Researcher: The target is toluene-4-monooxygenase system protein D, from bacteria: MKTVEKLEEGLVGPVLRGVDADIIDAVIAAAEIDNPDREVVVEDRGGYVRVHARGRFRLTRETMERILGRPFELRELEPSLSAFAGHVETGDEEWVWRLHTAAREG

The starting nanobody, numbered sequentially along its chain, is: EVQLVESGGGLVQPGGSLRLSCAASGFTFSIYPMGWFRQAPGQEREFVALIRSFSGKTDYSDSARGRFTISRDNAKNTVYLQMNSLKPEDTGVYFCAATLFSRARSPRDYEYWGQGTQVTVSS

Backbone model:
């Protein structure tokens, strides 16, 4: 039984707590829409879920609103966002997780 | 290539039961909510049931609620519809379909469709 293979190097994206299943279902679906050129990797860890893609993971407010069928602000993810992999750039319309740059010490 | 292949349809007497299966391939099944629709001759496709990908939460039409059960097996890439207490008005072609929307009751919300399996409840 292999639903998600953990590919630690190169995967970026949110780690969400499972307290709001509608939000988690929506993030999983939105990940497919907002990252059509990448394989979305979902890993259920029993109390939280990792929703990742290789190199770059994007999540948009527009897609979340369409899936949920209601107004949504991306910061509504914050209570559920327990961690993430990579570097995140946040904005009102999209959040983008990326690999860390090669820069060292600074 | 995405494929959804329904099976398990047939002829059954009123009050009987059928179990439909839908085998999926060509996409990441575990992230797609899956639904069942039905279509009687001369009518539009009608929502029957939806099951969400991660949570497993379900939604049913009024006519299906309490009689039909949608379920999924992500390891087998298969979605099922257990239909109990069947009535003549349940007769039609049953389609499975895939969507990314969490509340998808309209056929237009679904991206991928199967060819359908005939269910006939006669007498």
């Amino acid at each position: 039984m292999k639903t998600v293979e953990k590919l630690e190097e190169g995967l970026v994206g949110p780690v969400l707590r499972g307290v709001d299943a509608d939000i988690i279902d929506a993030v999983i679906a939105a990940a497919e829409i907002d990252n059509p050129d990448r394989e979305v990797v979902v890993e259920d860890r029993g109390g939280y879920v990792r929703v990742h893609a290789r190199g770059r993971f994007r999540l948009t407010r527009e897609t979340m609103e369409r899936i949920l069928g209601r107004p949504f602000e991306l910061r509504e993810l914050e209570p559920s966002l327990s961690a993430f992999a990579g570097h995140v750039e946040t904005g009102d319309e999209e959040w983008v997780w990326r690999l860390h740059t090669a820069a060292r010490e600074g | 290539e995405v494929q959804l292949v329904e099976s398990g349809g047939g002829l059954v007497q009123p009050g009987g039961s059928l179990r439909l299966s839908c085998a999926a391939s060509g996409f990441t099944f575990s992230i797609y909510p899956m639904g069942w629709f039905r279509q009687a001759p001369g009518q539009e496709r009608e929502f029957v049931a939806l099951i969400r990908s991660f949570s497993g939460k379900t939604d049913y039409s009024d006519s299906a609620r309490g009689r039909f059960t949608i379920s999924r097996d992500n390891a087998k890439n298969t979605v099922y519809l257990q239909m109990n207490s069947l009535k003549p008005e349940d007769t039609g072609v049953y389609f499975c379909a895939a969507t990314l929307f969490s509340r998808a009751r309209s056929p237009r919300d679904y991206e991928y469709w199967g060819q359908g399996t005939q269910v006939t409840v006669s007498s």

Where do they meet?

Modeller: All structures and outcomes here are computed predictions, not assay results. The site is mostly helical, with the target's acidic D22 and D25 beside hydrophobic I24, I28, A29 and I33. Target V40, V42, D44, R66 and I67 lie nearby.

Researcher: Binder S53, in CDR2, only grazes target D25 and I28. True or false: S53N boosts predicted affinity.

Modeller: True, predicted affinity rises sharply, and the edit is kept. N53 rests against target D25 and hydrogen-bonds to its backbone, while binder R52 gains a salt bridge to D25. The amide probably reaches where serine cannot.

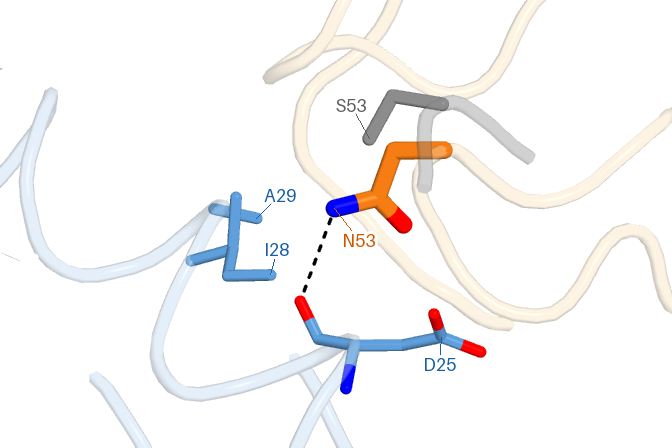
S53N near target D25, I28 and A29, with the old side chain gray, the new orange and target residues blue. Throughout, dashed lines are the polar contacts of just the one model drawn; the discussion ignores those that don't recur across predictions.

Researcher: Does N53M, replacing that amide at target D25, make a better binder?

Modeller: No, a far worse one is predicted, with no reliable pose. Methionine's inability to donate that hydrogen bond may be why.

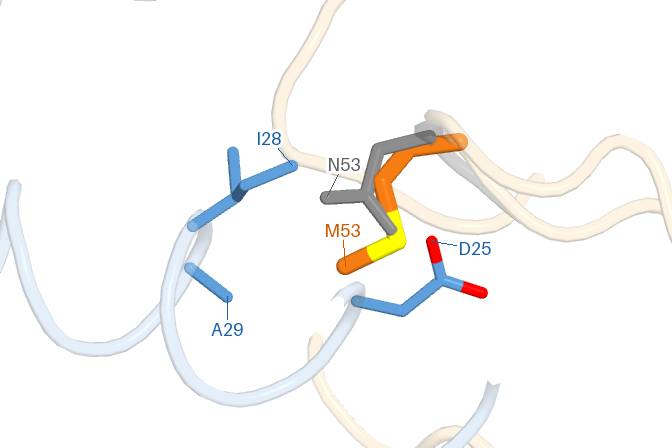
N53M beside target D25, I28 and A29.

Researcher: In CDR3, S102 touches target I67 and makes two hydrogen bonds to its backbone. Will S102N strengthen modelled binding?

Modeller: Yes, modelled binding is stronger. N102 keeps the packing and backbone-to-backbone bond with I67, but its side chain bonds to target D22's backbone instead, plausibly tying two helices together. The best design so far now carries S53N and S102N.

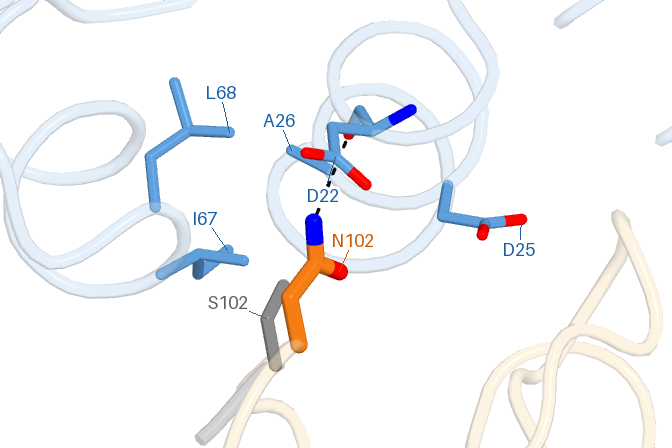
S102N among target D22, D25, A26, I67 and L68.

Researcher: CDR2's R52 forms salt bridges with target D22 and D25. How would you categorise R52Y?

Modeller: Affinity-reducing, by prediction. Tyrosine still lies against D25, but both bridges go, suggesting that this acidic patch favors a positive charge.

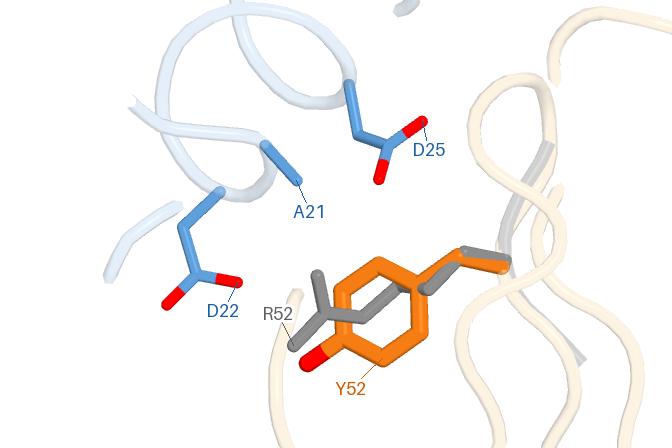
R52Y near target A21, D22 and D25.

Researcher: CDR3's L100 sits against target A29 and I33. What happens with L100W?

Modeller: Predicted affinity falls. Tryptophan keeps both contacts and adds target E32, while binder I31 loses target V40. The bulky ring may shift the neighboring loop.

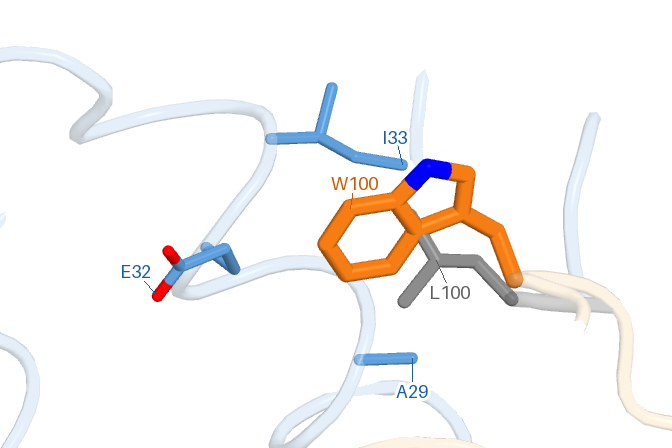
L100W beside target A29, E32 and I33.

Researcher: CDR1's S30 just brushes target I28. True or false: S30I raises predicted affinity.

Modeller: True, it goes up. I30 meets target V42 on a strand, and that hydrophobic contact seems to outweigh binder I31 leaving target I28. S30I joins the best design so far.

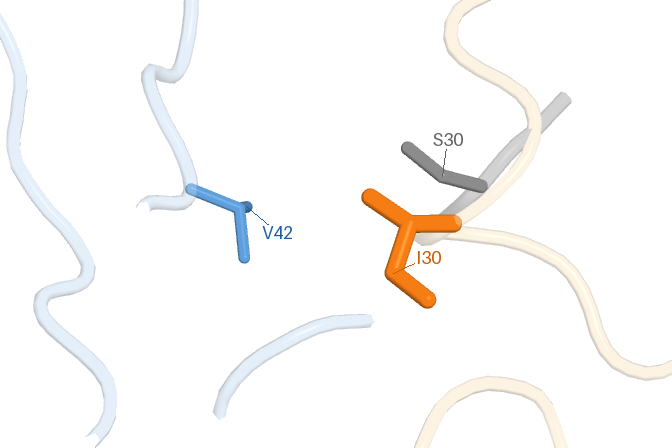
S30I with target V42.

Researcher: CDR2's S55 hydrogen-bonds to target D25 through both backbone and side chain. Does S55H improve the binder?

Modeller: No, the prediction is about the same, so serine stays. Histidine keeps both bonds and contacts target A21, I24 and D25. CDR1 gains contacts too, but binder F54 loses target I24 and its bond to D25, perhaps cancelling the gains.

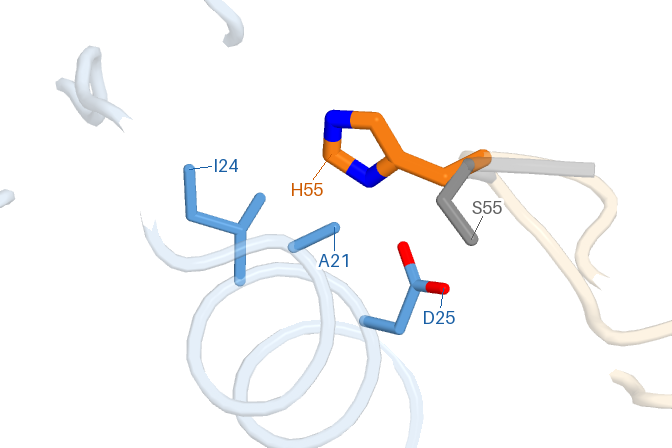
S55H near target A21, I24 and D25.

Researcher: CDR1's I31 touches target E32 and V40. Will I31Y let the modelled binder engage more strongly?

Modeller: No, about as strongly in the model, so isoleucine remains. Tyrosine adds target I28 and A31, and other contacts form nearby, while binder F101 loses target I67. Extra contacts need not mean a better design.

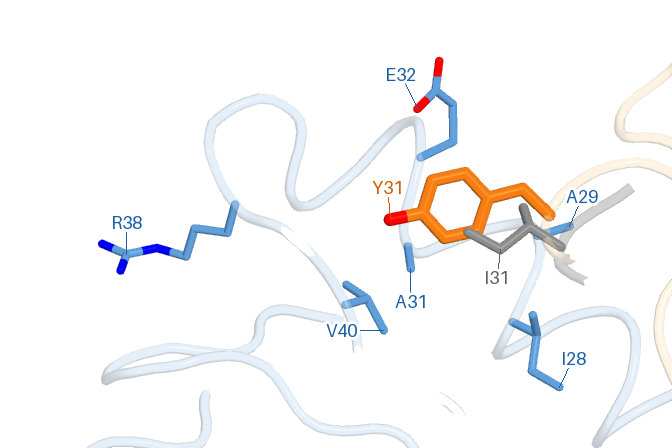
I31Y among target I28, A31, E32 and V40.

Researcher: Binder N53 bonds to target D25's backbone. Which category fits N53L?

Modeller: Strongly affinity-reducing in the prediction, with no dependable placement of the binder. Leucine is close to asparagine in size, which points to the missing polar group.

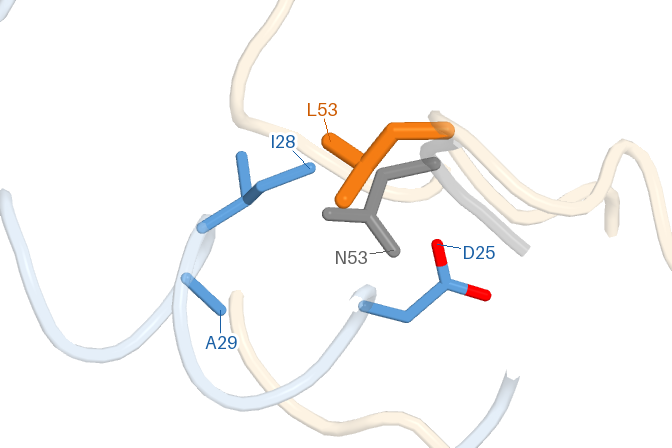
N53L beside target D25, I28 and A29.

Researcher: What happens when N53K puts a positive charge at that same contact with target D25?

Modeller: Computed affinity drops steeply, and the pose is too uncertain to read. Lysine can donate hydrogen bonds, but presumably lacks the geometry for this one.

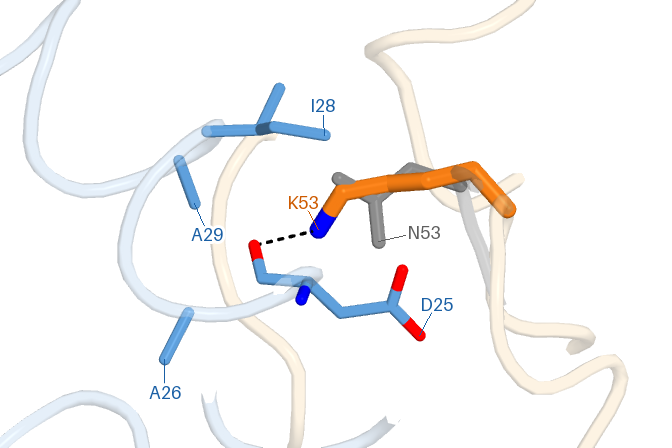
N53K near target D25, A26, I28 and A29.

Researcher: CDR2's F54 lies against target I24, I28, D44 and V49, with its backbone bonded to D25. True or false: F54I boosts predicted affinity.

Modeller: False; it stays about level, and F54 is retained. Isoleucine keeps only the backbone bond and I28, which binder I31 now also touches. The ring's wider reach appears dispensable.

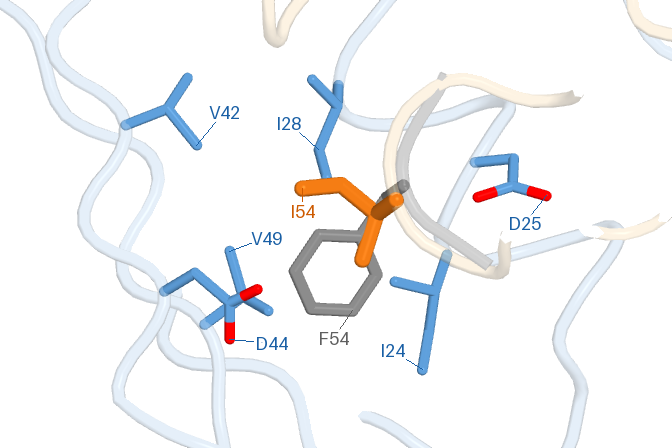
F54I among target I24, D25, I28, D44 and V49.

Researcher: CDR3's F101 leans on target R66 and I67. Does F101R make a better binder?

Modeller: No, a worse one is predicted. Arginine trades that packing for a hydrogen bond to R66's backbone, and binder K57 loses its salt bridge with target D22. A positive charge beside R66 is probably a poor substitute for a ring.

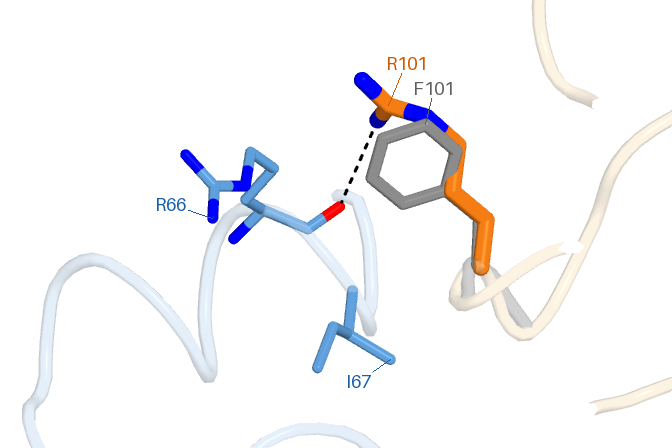
F101R beside target R66 and I67.

Researcher: Will N53F, replacing the amide bonded to target D25 with a ring, strengthen modelled binding?

Modeller: No, modelled binding is far weaker. F53 finds no stable contact, binder I30 loses target V42, and binder F54 loses target D44 and its bond to D25. The ring likely fits poorly and unsettles its neighbors.

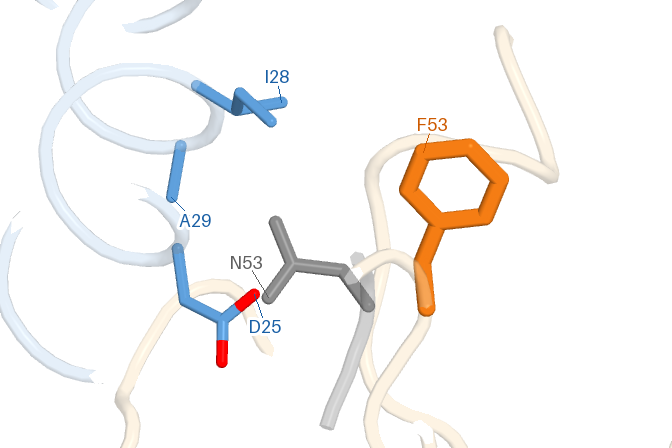
N53F near target D25, I28 and A29.

Researcher: How would you categorise F101Y, which adds a hydroxyl to the ring against target R66 and I67?

Modeller: Affinity-neutral, as computed, so F101 stays. Tyrosine preserves both contacts, supporting the idea that the aromatic ring is what counts.

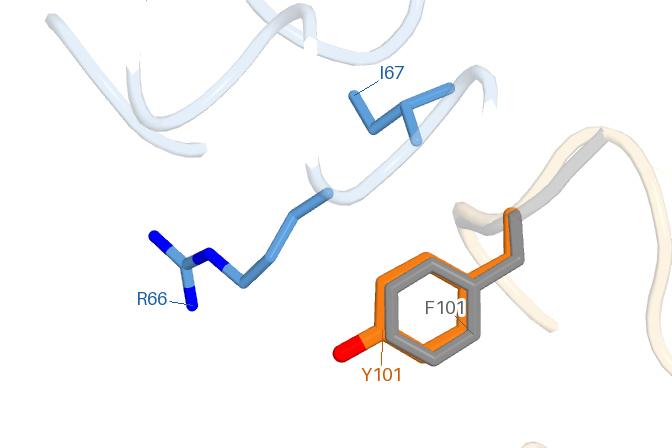
F101Y with target R66 and I67.

Researcher: Binder R52 still pairs with target D22 and D25. What happens with R52Y now that S30I is present?

Modeller: Predicted affinity falls again. Tyrosine touches D25 but forms neither salt bridge, and binder N102 loses its bond to D22. Added packing elsewhere apparently cannot replace the charge.

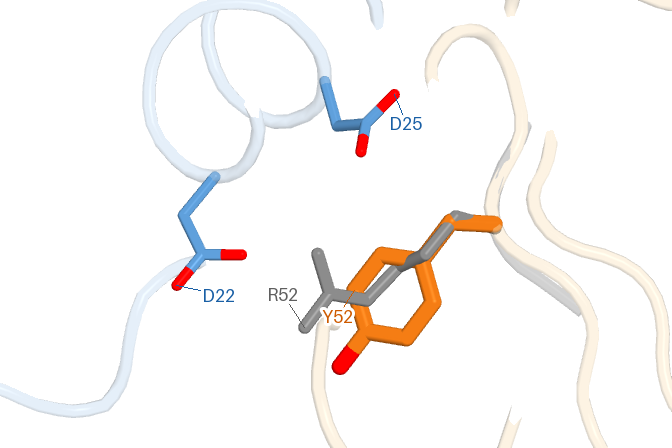
R52Y beside target D22 and D25.

Researcher: Binder S55 has its two hydrogen bonds to target D25. True or false: S55Y raises predicted affinity.

Modeller: False; it drops sharply. Tyrosine contacts target A21, I24 and D25 but keeps only the backbone bond, and binder R52 and F54 lose some packing. Histidine keeps the side-chain bond and is tolerated, so losing it is a likely cause, perhaps along with crowding.

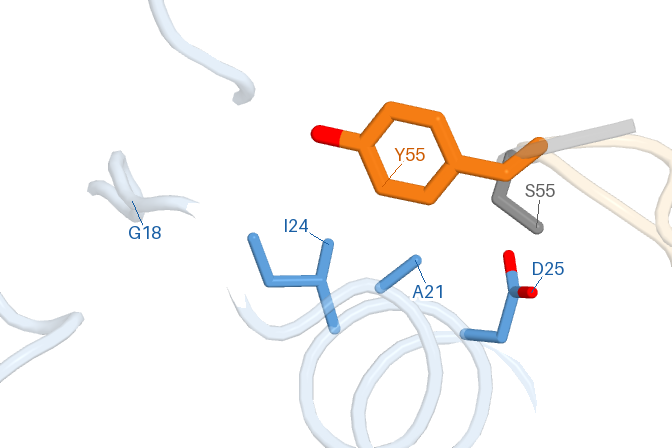
S55Y near target G18, A21, I24 and D25.

Researcher: CDR1's Y32 makes only glancing contact with target E32. Does Y32H improve the binder?

Modeller: No, it is predicted to be worse. Histidine holds no lasting contact, while binder L100 loses target A29 and binder F101 loses target I67. Direct contacts explain little here; tyrosine may help position CDR3.

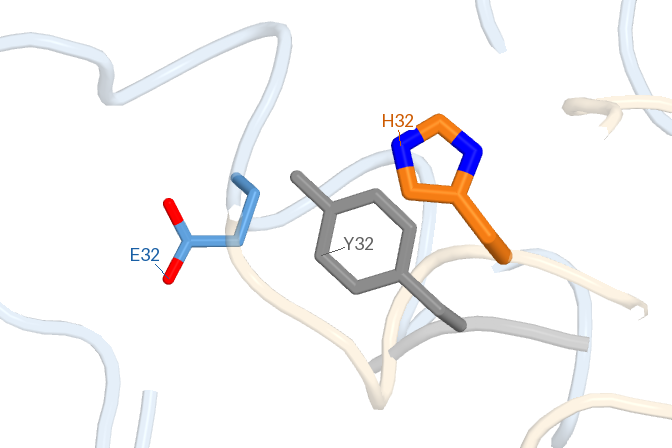
Y32H with target E32.

Researcher: Which design comes out best overall?

Modeller: The one carrying S30I, S53N and S102N. Its interface is confidently modelled, and it is predicted to bind far better than the start: EVQLVESGGGLVQPGGSLRLSCAASGFTFIIYPMGWFRQAPGQEREFVALIRNFSGKTDYSDSARGRFTISRDNAKNTVYLQMNSLKPEDTGVYFCAATLFNRARSPRDYEYWGQGTQVTVSS

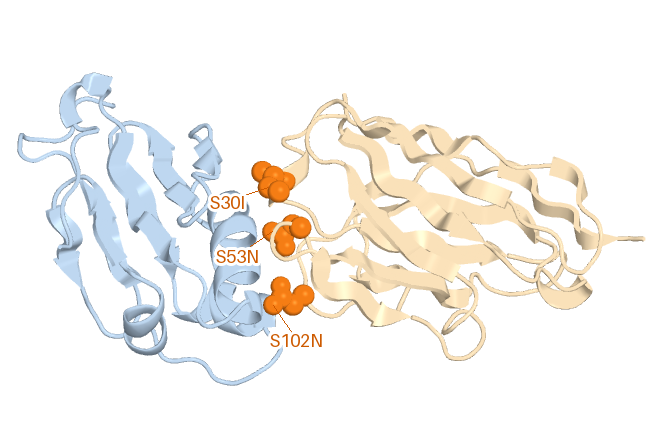
The whole final complex, with the target pale blue, the binder pale orange and side chains that differ from the start as orange spheres.

Researcher: What does this target want from a binder?

Modeller: The predictions favor a precise polar center around target D22 and D25. On the binder, that means asparagines at 53 and 102 to reach the target's backbone, arginine at 52 to pair with both acids, and a side chain at 55 that hydrogen-bonds to D25, as serine and histidine do. Binder K57 adds a salt bridge, though no edit tests it directly.

Around that center they favor hydrophobic packing from the binder: isoleucine at 30, leucine at 100 and an aromatic ring at 101, with tyrosine retained at 32. Positions 31 and 54 each accept isoleucine or the aromatic residue tried there.

They argue most strongly against hydrophobic or long side chains at 53 and tyrosine at 55, and also disfavor tyrosine at 52, tryptophan at 100, arginine at 101 and histidine at 32.